# Changing a Minibinder for the Very Short Patch Repair Endonuclease, Round by Round

Target, a bacterial very short patch repair endonuclease: MDIYSSDKRKDIMSKISGKEIKPEIVVRKFLFSQGFRYRKNVKYLPGKPDIVLKKHKVIIFVNGCFWHGHNCKAGKLPSTRKEFWENKIGNTGKRDFKNQAELAGLGWKVIVIWQCELKNKELKSERLQKLVEEIRS

Starting binder, a minibinder and the first template: QEEYERFLRNRRYFDQSEVIKALFENAGSEDMEKKLEAFVLDEGRVEEFQDVLDEGNINALYRFLRRVFGDYAPAILRIILSLL

Backbone model:
Amino acid sequence: MDIYSSDKRKDIMSKISGKEIKPEIVVRKFLFSQGFRYRKNVKYLPGKPDIVLKKHKVIIFVNGCFWHGHNCKAGKLPSTRKEFWENKIGNTGKRDFKNQAELAGLGWKVIVIWQCELKNKELKSERLQKLVEEIRS
Amino acid sequence: QEEYERFLRNRRYFDQSEVIKALFENAGSEDMEKKLEAFVLDEGRVEEFQDVLDEGNINALYRFLRRVFGDYAPAILRIILSLL
Repeated sequence: MDIYSSDKRKDIMSKISGKEIKPEIVVRKFLFSQGFRYRKNVKYLPGKPDIVLKKHKVIIFVNGCFWHGHNCKAGKLPSTRKEFWENKIGNTGKRDFKNQAELAGLGWKVIVIWQCELKNKELKSERLQKLVEEIRS
Repeated sequence: QEEYERFLRNRRYFDQSEVIKALFENAGSEDMEKKLEAFVLDEGRVEEFQDVLDEGNINALYRFLRRVFGDYAPAILRIILSLL
């Protein structure tokens, strides 16, 4: 139940506008605005996804580019201790692959959204429109 | 100290990965580097670090840094503040 009117909700959201929101919250708020129902914090599934759409059999991971080794500017490793970082990030990549493969084997469609895809208004809009298509396809 | 807290109240989301990169690039000793590596391998501590940054309380941040990094806490805090 929403205890706020539509105008009150818009007013509250505008007062947050000068503050950057965590990427996974951006995705969840978007899904809510599109009428999707989802569960969060589903820790019994491989990878402990925090966004699960049971109706669509879809799992969404919102990955930090650095920690999950995305090939983008934000994913660049530090200039020092390169072997350490390559090993650390590489092990995360192996774990991600294993978890995603296991979820796929259980019949889930796994969608990954990278933090850099949500960095600015234009990229975010494009990625989130694609997300809706991916969920419904 | 008061500048830091005022800044955090008005800041954009402060991502720990940017902080951690800066710490590795500015580590002043091999001992500090080893402490940073141990920290990065402890994923629970890394998650806690983000929560502490999100809280926006410099005393809580410094207590966390003292607990995890001991005598390196002042140097680490200076690096964090330099990112502002």

Every structure and every effect on binding described here is inferred by computer; none has been observed in an experiment.

## Round 1: Glu33Gln

Glu33 sits on the binder's helix 3 and rests against the target's Arg81. The change Glu33Gln keeps the side chain's size but removes its negative charge. Does a neutral residue do as well beside an arginine?

It ranks about the same, so the template stays as it was. Gln33 still lies against Arg81. The likely reason is that the two side chains are nearly equal in size, and the model shows no salt bridge from Glu33 that could be lost.

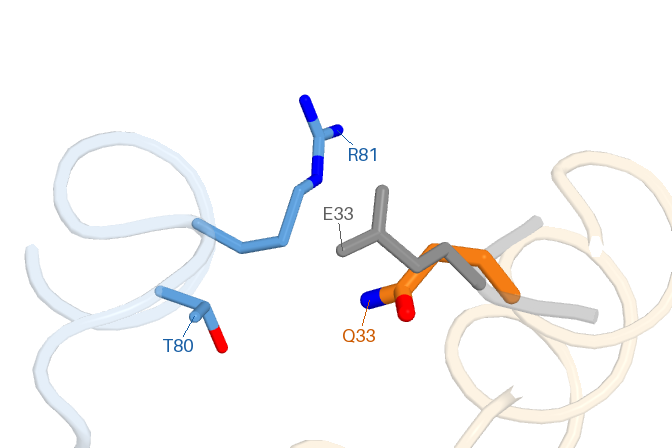
Close-up of Glu33Gln, with the old side chain in gray, the new one in orange, and the target's Thr80 and Arg81 in blue. Each close-up shows one of several predicted models, with close polar atoms joined by dashes; the text counts only contacts that most of the models share.

## Round 2: Ile20Met, Glu25Asp, Glu33Asp and Glu37Ala

Four changes arrive together. On helix 2, Ile20 nestles against the target's Trp67 and Trp85, while Glu25 only grazes Pro78, Ser79 and Thr80. On helix 3, Glu33 touches Arg81, and Glu37 forms a salt bridge with Arg81 and also contacts Phe84. Can the interface take Ile20Met, Glu25Asp, Glu33Asp and Glu37Ala at once?

The set ranks far worse, and the template is unchanged. The model no longer settles on a trustworthy complex, so there are no new contacts to read. Glu37Ala does remove a charge that was paired with Arg81, which may contribute, but nothing here separates the four changes.

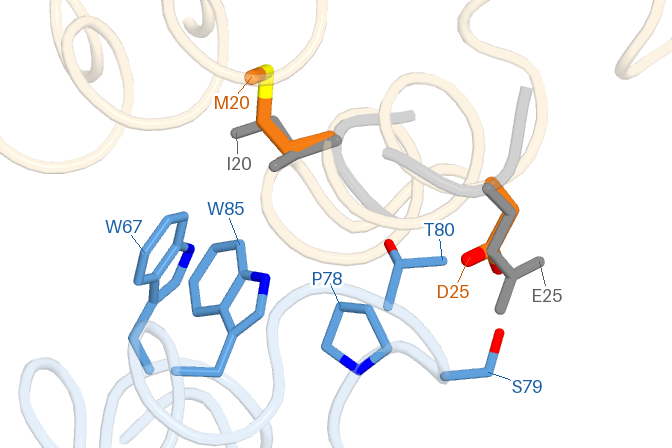
Close-up of Glu25Asp and Ile20Met, the variant laid onto the earlier design's pose, with the target's Trp67, Pro78, Ser79, Thr80 and Trp85.

## Round 3: Glu25Ile

Glu25, on helix 2, has only light contact with the target's Pro78, Ser79 and Thr80. What follows if this one charged residue becomes greasy, as Glu25Ile?

Almost nothing follows in the ranking: the variant comes out about level with the template, which stays in place. The pose shifts, Ile25 finds no lasting contact, and Lys21 loses its hydrogen bond to the backbone of the target's Lys76. The light contact Glu25 made here was perhaps worth little.

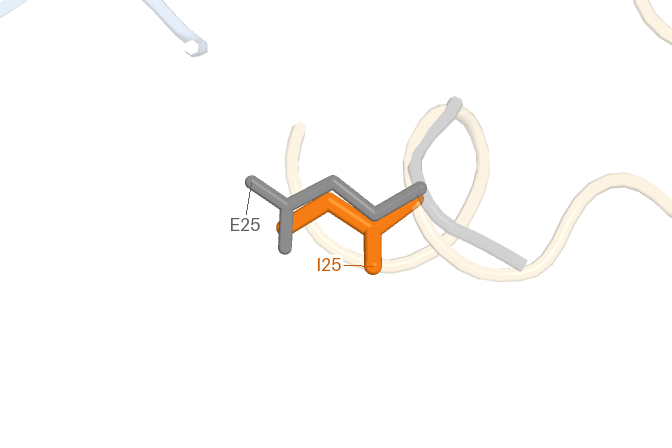
Close-up of Glu25Ile, the old binder laid onto the new pose, with no target residue close enough to be drawn.

## Round 4: Arg11Ile

Arg11 lies in a binder loop, lightly touching the target's Gly18 and Lys19. Is a positive charge useful there, or would the uncharged side chain of Arg11Ile serve better?

Computed binding goes up, and Arg11Ile joins the template. The contacts alone would not suggest it. Ile11 has no steady partner, and as the pose shifts, Arg12 leaves Glu20, Tyr13 leaves Lys22, and Lys21 gives up its hydrogen bond to the backbone of Ala74. One plausible reason is that the change removes a positive charge from the neighborhood of the target's Lys19.

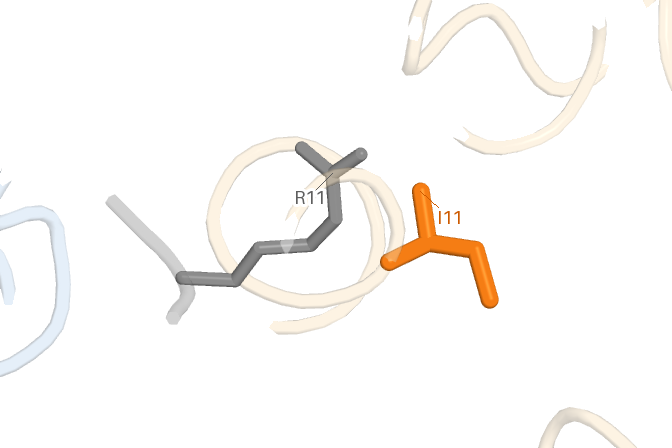
Close-up of Arg11Ile, the old binder laid onto the new pose, with no target residue close enough to be drawn.

## Round 5: Phe24Ala

In the template, Phe24 on helix 2 spreads over the target's Arg81, Phe84 and Trp85. How much does the interface depend on that large aromatic ring, if Phe24Ala cuts it back to a single methyl group?

The variant ranks worse, and the template keeps Phe24. Ala24 reaches Pro78 and Trp85 but no longer Arg81 or Phe84, and in the shifted pose Lys21 also loses its contact with Pro78. Probably the small side chain gives up nonpolar surface and offers no polar contact in exchange.

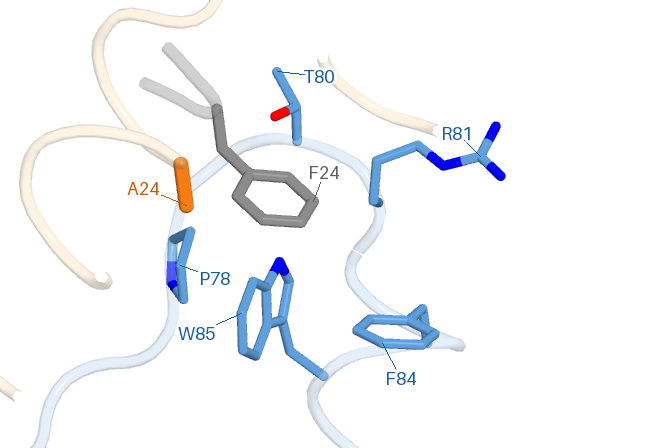
Close-up of Phe24Ala, with the target's Pro78, Thr80, Arg81, Phe84 and Trp85.

## Round 6: Arg6Ile, Tyr13Lys, Glu25Tyr and Glu43Ala

This round joins a residue with no steady target contact, Arg6 on helix 1, to three that do touch the target. Tyr13, in a loop, lies against Ser17 and Glu20; Glu25 brushes Thr80; Glu43, on helix 4, forms salt bridges with Lys88 and Arg95. What becomes of the complex with Arg6Ile, Tyr13Lys, Glu25Tyr and Glu43Ala?

It ranks far worse, leaving the template alone. No reliable placement of the binder emerges. Losing the negative charge opposite Lys88 and Arg95 is a reasonable suspect, but the four changes cannot be told apart.

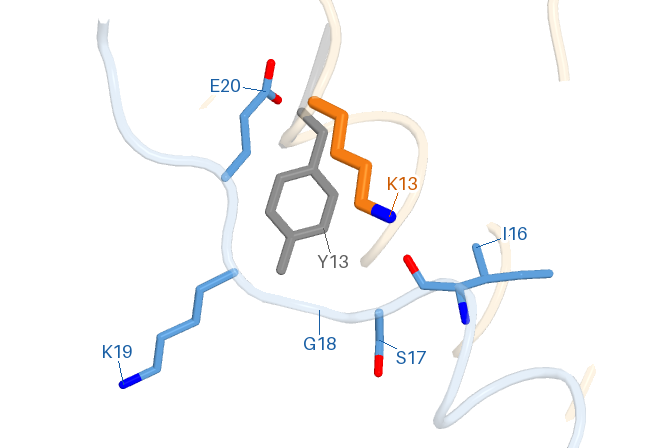
Close-up of Tyr13Lys, the variant laid onto the earlier design's pose, with the target's Ile16, Ser17, Gly18, Lys19 and Glu20.

## Round 7: Val40Tyr

Val40, on helix 3, is surrounded by the target's Trp67, Phe84, Trp85 and Lys88. Aromatic residues often sit well beside one another. Does Val40Tyr profit from that?

Computed binding goes far down, and Val40 remains in the template. The model cannot place the variant with confidence. Tyrosine is much bulkier than valine, so the likely trouble is a lack of room among these large target side chains.

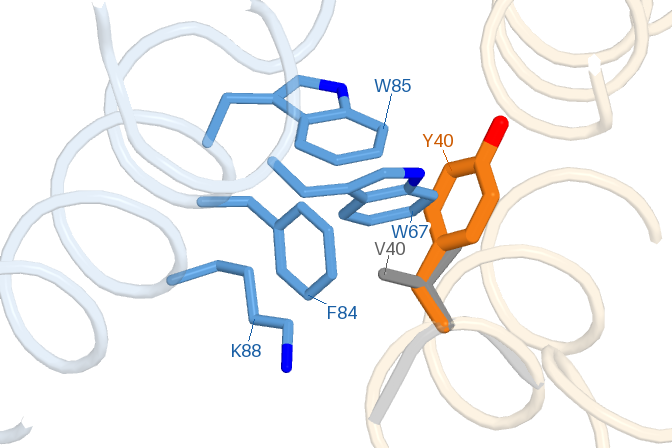
Close-up of Val40Tyr, the variant laid onto the earlier design's pose, with the target's Trp67, Phe84, Trp85 and Lys88.

## Round 8: Phe7Lys

Phe7 is on helix 1 and has no steady contact with the target. Can Phe7Lys, which swaps a greasy ring for a charged chain, matter at all from there?

It does: the variant ranks better and becomes the template, now carrying Arg11Ile and Phe7Lys. Lys7 makes no steady contact either. The pose shifts, though, and the binder's Gln16 gains a hydrogen bond to the target's Trp67. That may help, but the contacts do not show how position 7 brings it about.

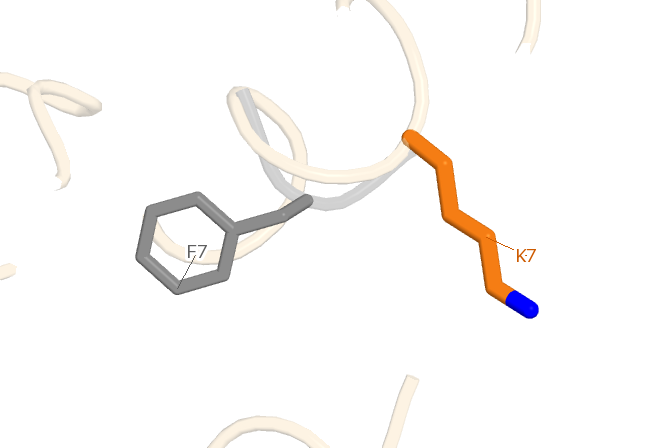
Close-up of Phe7Lys, the old binder laid onto the new pose, with no target residue close enough to be drawn.

## Round 9: Ile20Val, Phe24Ser, Glu30Asp and Val40Ala

Three of these four positions meet the target. Ile20 touches Trp67 and Trp85; Phe24 covers Arg81, Phe84 and Trp85; Val40 sits among Trp67, Phe84, Trp85 and Lys88. Glu30, on helix 3, has no steady contact. Ile20Val, Phe24Ser and Val40Ala all make the side chain smaller, and Glu30Asp shortens an acid. Does so much trimming weaken the interface?

No: the set ranks better, and all four changes enter the template. Val20 now reaches Phe66 as well as both tryptophans. Ser24 touches Pro78 and Trp85, hydrogen-bonds to Thr80 and Trp85, and makes a backbone hydrogen bond to Thr80. Ala40 keeps Trp67, Phe84 and Trp85 and adds a backbone hydrogen bond to Lys88. Elsewhere, Ile11 meets Glu20 and Tyr13 meets Lys22 and Pro23, while Gln16 loses its hydrogen bond to Trp67 and Lys21 its contact with Pro78. Smaller side chains may let the helices sit better against the target's aromatic residues, though the credit cannot be divided.

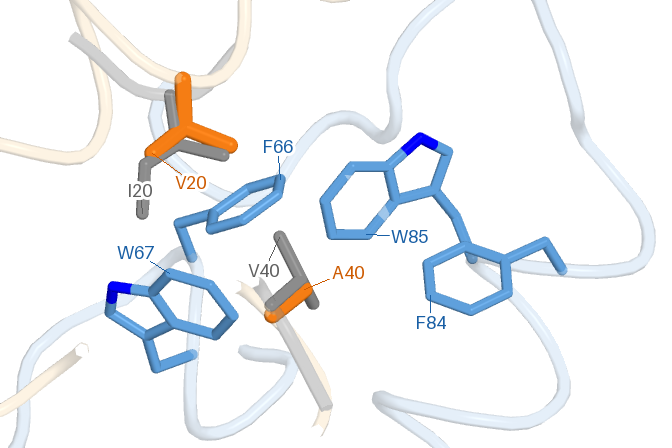
Close-up of Val40Ala and Ile20Val, the old binder laid onto the new pose, with the target's Phe66, Trp67, Phe84 and Trp85.

## Round 10: Gln16Val, Glu37Gln, Leu41Asn and Leu84Ser

In the current template, Gln16 lies on the target's Trp67. Glu37 pairs with Arg81 and touches Phe84, Leu41 also touches Phe84, and Leu84, near the chain's end, skims Lys15 and Ile16. What is the combined effect of Gln16Val, Glu37Gln, Leu41Asn and Leu84Ser?

The variant ranks far lower, so the template stands. The predicted complex loses its definition, and no contact can be trusted. Glu37Gln removes the charge facing Arg81 and Leu41Asn puts a polar group against Phe84; either could hurt, but the round does not isolate them.

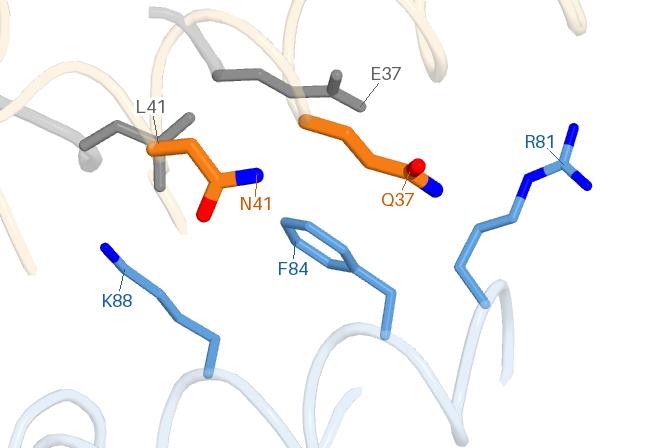
Close-up of Glu37Gln and Leu41Asn, with the target's Arg81, Phe84 and Lys88.

## Round 11: Ile11His, Ser24Leu, Asn57Glu and Leu81Arg

Ile11 now rests on the target's Glu20, and Ser24 has its hydrogen bonds to Thr80 and Trp85 along with contact to Pro78. Asn57, in a loop, just meets Met13, and Leu81 on helix 6 sits against Ile12. Would Ile11His, Ser24Leu, Asn57Glu and Leu81Arg hold these regions together?

They rank far worse as a group, and none is kept. The binder has no dependable position in the model. Leucine cannot replace the side-chain hydrogen bonds of Ser24, and Leu81Arg sets a charge against a greasy isoleucine, but the blame remains shared.

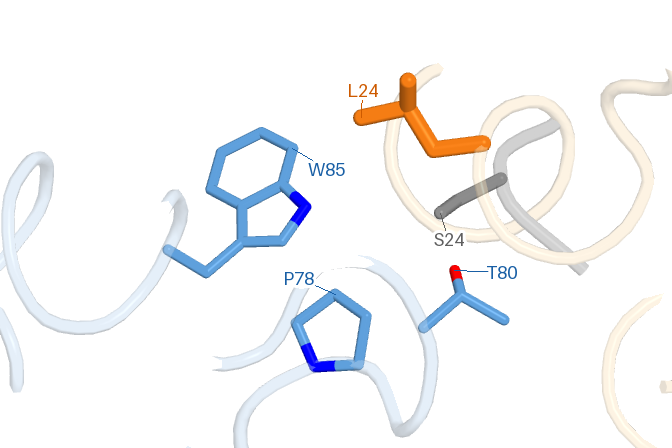
Close-up of Ser24Leu, with the target's Pro78, Thr80 and Trp85.

## Round 12: Gln16Asp

Gln16, at helix 2, lies against the target's Trp67. Gln16Asp is a single change to a shorter, negatively charged side chain. Can it hold the same tryptophan?

It can, yet the variant ranks far worse and the template keeps Gln16. Asp16 hydrogen-bonds to Trp67, and Tyr13 picks up Ile21. Against that, Glu25 loses its contact with Ser79, and Ile58 leaves Arg9 and Ile12. A charge beside a large aromatic side chain may be costly, a cost one hydrogen bond need not repay.

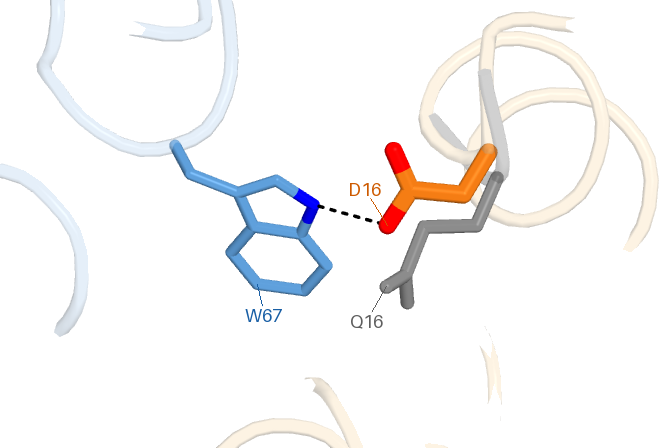
Close-up of Gln16Asp, with the target's Trp67.

## Round 13: Tyr13Arg, Val20Ile, Lys21Asn and Glu25Asp

Tyr13 makes a backbone hydrogen bond to the target's Glu20 and touches Glu20, Lys22 and Pro23. Val20 lies on Phe66, Trp67 and Trp85. Lys21 contacts Phe66 and hydrogen-bonds to the backbones of Ala74 and Lys76, and Glu25 now touches and hydrogen-bonds to Ser79, including its backbone. What happens with Tyr13Arg, Val20Ile, Lys21Asn and Glu25Asp, one of which restores the starting residue?

Computed binding falls by a large margin, and the template is kept. No firm complex is predicted. Asparagine and aspartate are shorter than the residues they replace and may not reach the same partners, but again the changes stand or fall together.

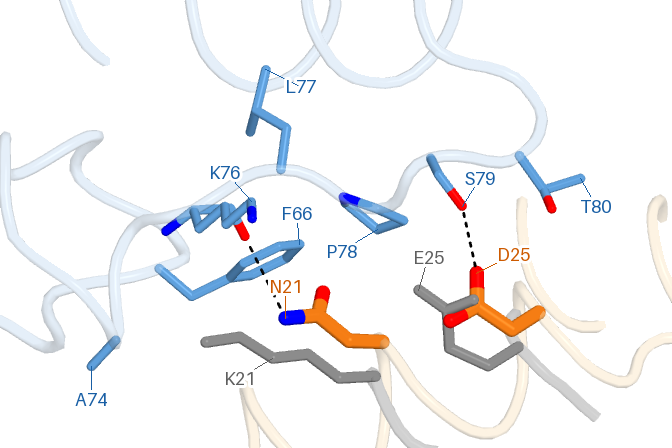
Close-up of Lys21Asn and Glu25Asp, with the target's Phe66, Ala74, Lys76, Leu77, Pro78, Ser79 and Thr80.

## Round 14: Ile11Thr, Phe14Ala, Asp15Arg and Leu77Phe

Ile11 sits on the target's Glu20. Its loop neighbors do less: Phe14 grazes Lys19 and Asp15 grazes Gln115. Leu77, on helix 6, contacts Tyr4. Do Ile11Thr, Phe14Ala, Asp15Arg and Leu77Phe leave the complex intact?

A complex is still modeled, but it ranks far worse, and the template does not move. Thr11 only skims Ile16, Arg15 lightly meets Ile21 and Pro23, and Ala14 and Phe77 have no steady contact. Gln16 gains a hydrogen bond to Trp67 and Glu33 a salt bridge with Arg81, while Tyr13 loses Glu20 and Lys22 and Ile58 loses Ile12. The loop's weaker grip probably matters, whichever change causes it.

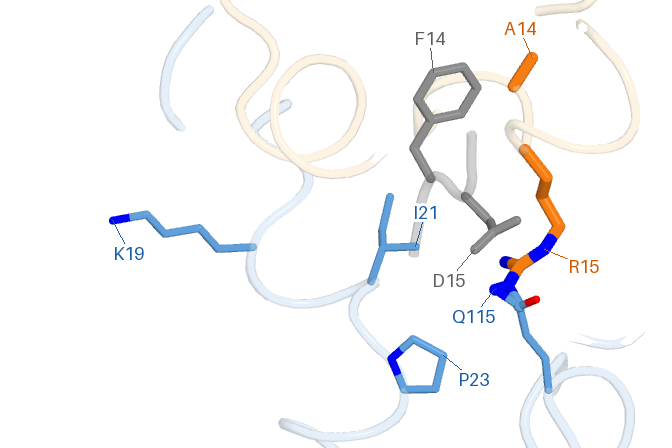
Close-up of Asp15Arg and Phe14Ala, with the target's Lys19, Ile21, Pro23 and Gln115.

## Round 15: Lys34Glu

Lys34, on helix 3, has no steady contact with the target. Since this target surface carries many lysines and arginines, is the negative charge of Lys34Glu an advantage?

The variant ranks far worse, and Lys34 stays. Glu34 touches nothing steadily either. With the shifted pose, Ile11 and Tyr13 lose their contact with Glu20, and Lys21 loses its hydrogen bond to the backbone of Lys76. Those losses fit the result, but the contacts do not explain how reversing this charge leads to them.

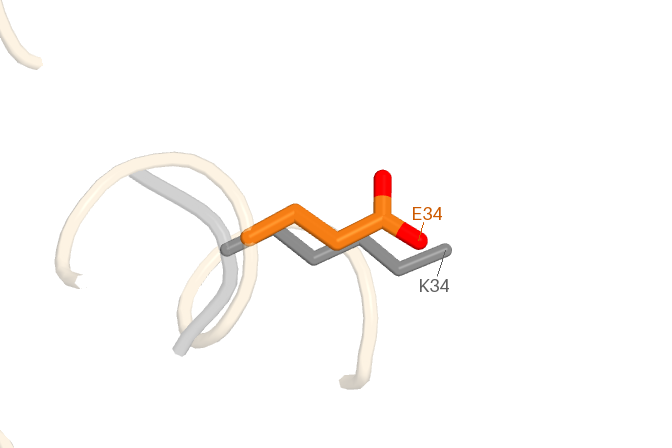
Close-up of Lys34Glu, with no target residue close enough to be drawn.

## Round 16: Phe14Trp, Gln16Asn, Glu25Gln and Leu36Ser

Phe14 brushes the target's Lys19, Gln16 lies on Trp67, Glu25 holds Ser79 by contact and hydrogen bonds, and Leu36 on helix 3 rests against Trp85. How do Phe14Trp, Gln16Asn, Glu25Gln and Leu36Ser fare together?

Far worse than the template, which is retained. The model offers no convincing arrangement of the two proteins. Leu36Ser takes nonpolar surface away from Trp85, a likely cost, though not one this round can single out.

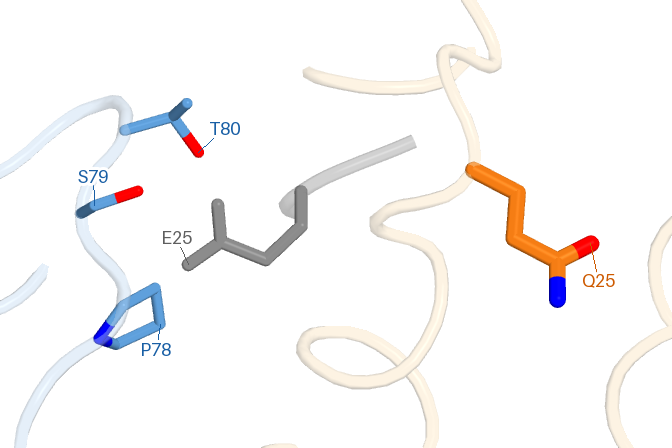
Close-up of Glu25Gln, the variant laid onto the earlier design's pose, with the target's Pro78, Ser79 and Thr80.

## Round 17: Lys21Arg

Lys21 touches the target's Phe66 and hydrogen-bonds to the backbones of Ala74 and Lys76. Lys21Arg keeps the positive charge. Is charge enough?

Computed binding drops sharply, and the template keeps lysine. Strikingly, Arg21 retains every one of those contacts. Gln16 even gains a hydrogen bond to Trp67, and Glu33 a salt bridge with Arg81. The losses come in the loop, where Ile11 leaves Glu20 and Tyr13 leaves Lys22 and Pro23. Arginine's larger end group may force this shift.

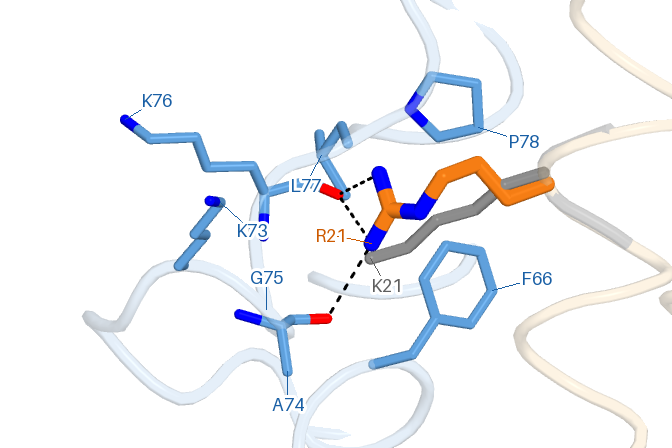
Close-up of Lys21Arg, with the target's Phe66, Lys73, Ala74, Gly75, Lys76, Leu77 and Pro78.

## Round 18: Leu41Asp

Leu41, on helix 3, lies against the target's Phe84, with Lys88 nearby. Does Leu41Asp gain more from the lysine than it loses at the phenylalanine?

On balance it ranks worse, and Leu41 is kept. Asp41 does form a salt bridge with Lys88 and still touches Phe84. Asp15 and Gln16 gain hydrogen bonds to Gln115 and Trp67, and Glu25 gains Pro78. Ile11, however, leaves Glu20, Tyr13 leaves Pro23, and Lys21 loses its hydrogen bond to the backbone of Lys76. A charged group is probably a poorer match than leucine for Phe84.

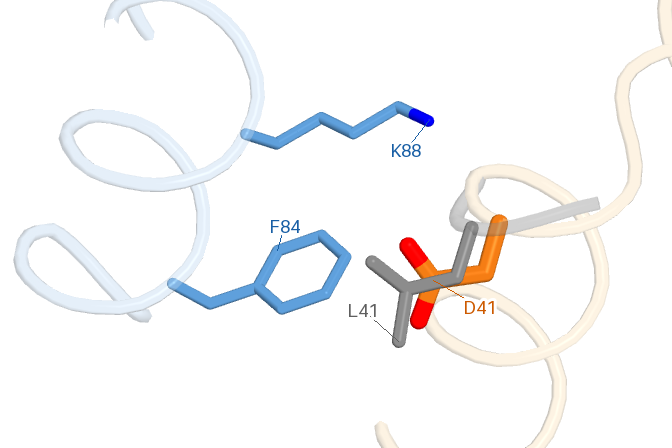
Close-up of Leu41Asp, with the target's Phe84 and Lys88.

## Round 19: Glu37Asp

Glu37, on helix 3, forms a salt bridge with the target's Arg81 and touches Phe84. Glu37Asp keeps the charge and shortens the side chain by one carbon. Is that close enough?

It ranks far worse, and the template remains. The complex is no longer predicted with confidence. Aspartate's shorter reach is the likely reason, since the charge itself is unchanged.

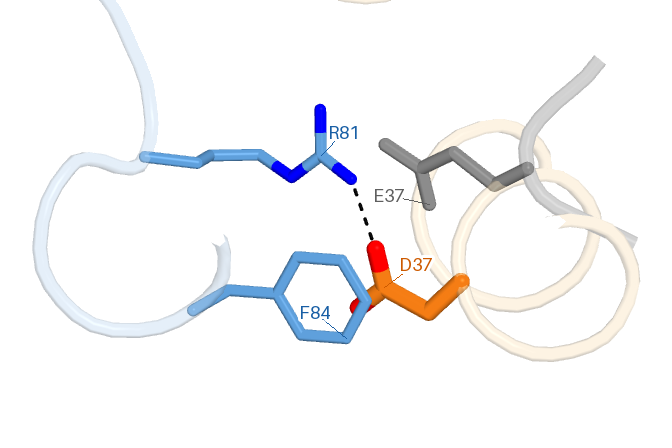
Close-up of Glu37Asp, with the target's Arg81 and Phe84.

## The best design

The best design is the template that emerged from round 9, with Phe7Lys, Arg11Ile, Ile20Val, Phe24Ser, Glu30Asp and Val40Ala. It ranks far better than the start, and its interface is predicted with confidence.

Best design: QEEYERKLRNIRYFDQSEVVKALSENAGSDDMEKKLEAFALDEGRVEEFQDVLDEGNINALYRFLRRVFGDYAPAILRIILSLL

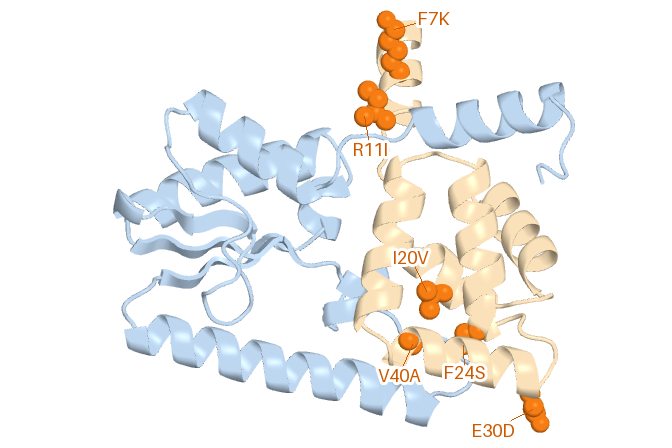
The whole final complex, with the target in pale blue, the binder in pale orange, and the side chains that differ from the start as orange spheres.

## What this target wants from a binder

The predictions favor a compact, nonpolar center facing the target's Phe66, Trp67, Phe84 and Trp85. Small residues suit it at positions 20 and 40: valine and alanine are in the best design, while tyrosine at 40 fails by itself. Leucine is favored at 41, where aspartate ranks worse even with a new salt bridge.

Around that center, the target's basic residues call for acids of the proper length. Glu37 opposite Arg81 is the clearest case, as even aspartate fails there. Glu43, facing Lys88 and Arg95, and Asp54, facing Lys22, look useful, but Glu43 was changed only within a group and Asp54 never. Position 33 is more tolerant, accepting glutamine.

Helix 2 needs specific polar residues. Lys21 is not replaceable by arginine, nor Gln16 by aspartate. At 24, alanine ranks below phenylalanine, while serine, with its hydrogen bonds, belongs to a successful group. In the loop, isoleucine is favored over arginine at 11, and Tyr13 appears to anchor the segment near Glu20, Lys22 and Pro23, though it was never tested alone.

What to avoid is bulk at 40, charge against the aromatic residues at 16 and 41, and the assumption that similar charge means similar behavior. Positions without contact deserve care too: lysine at 7 helps, whereas glutamate at 34 does harm, and the contacts do not fully explain either.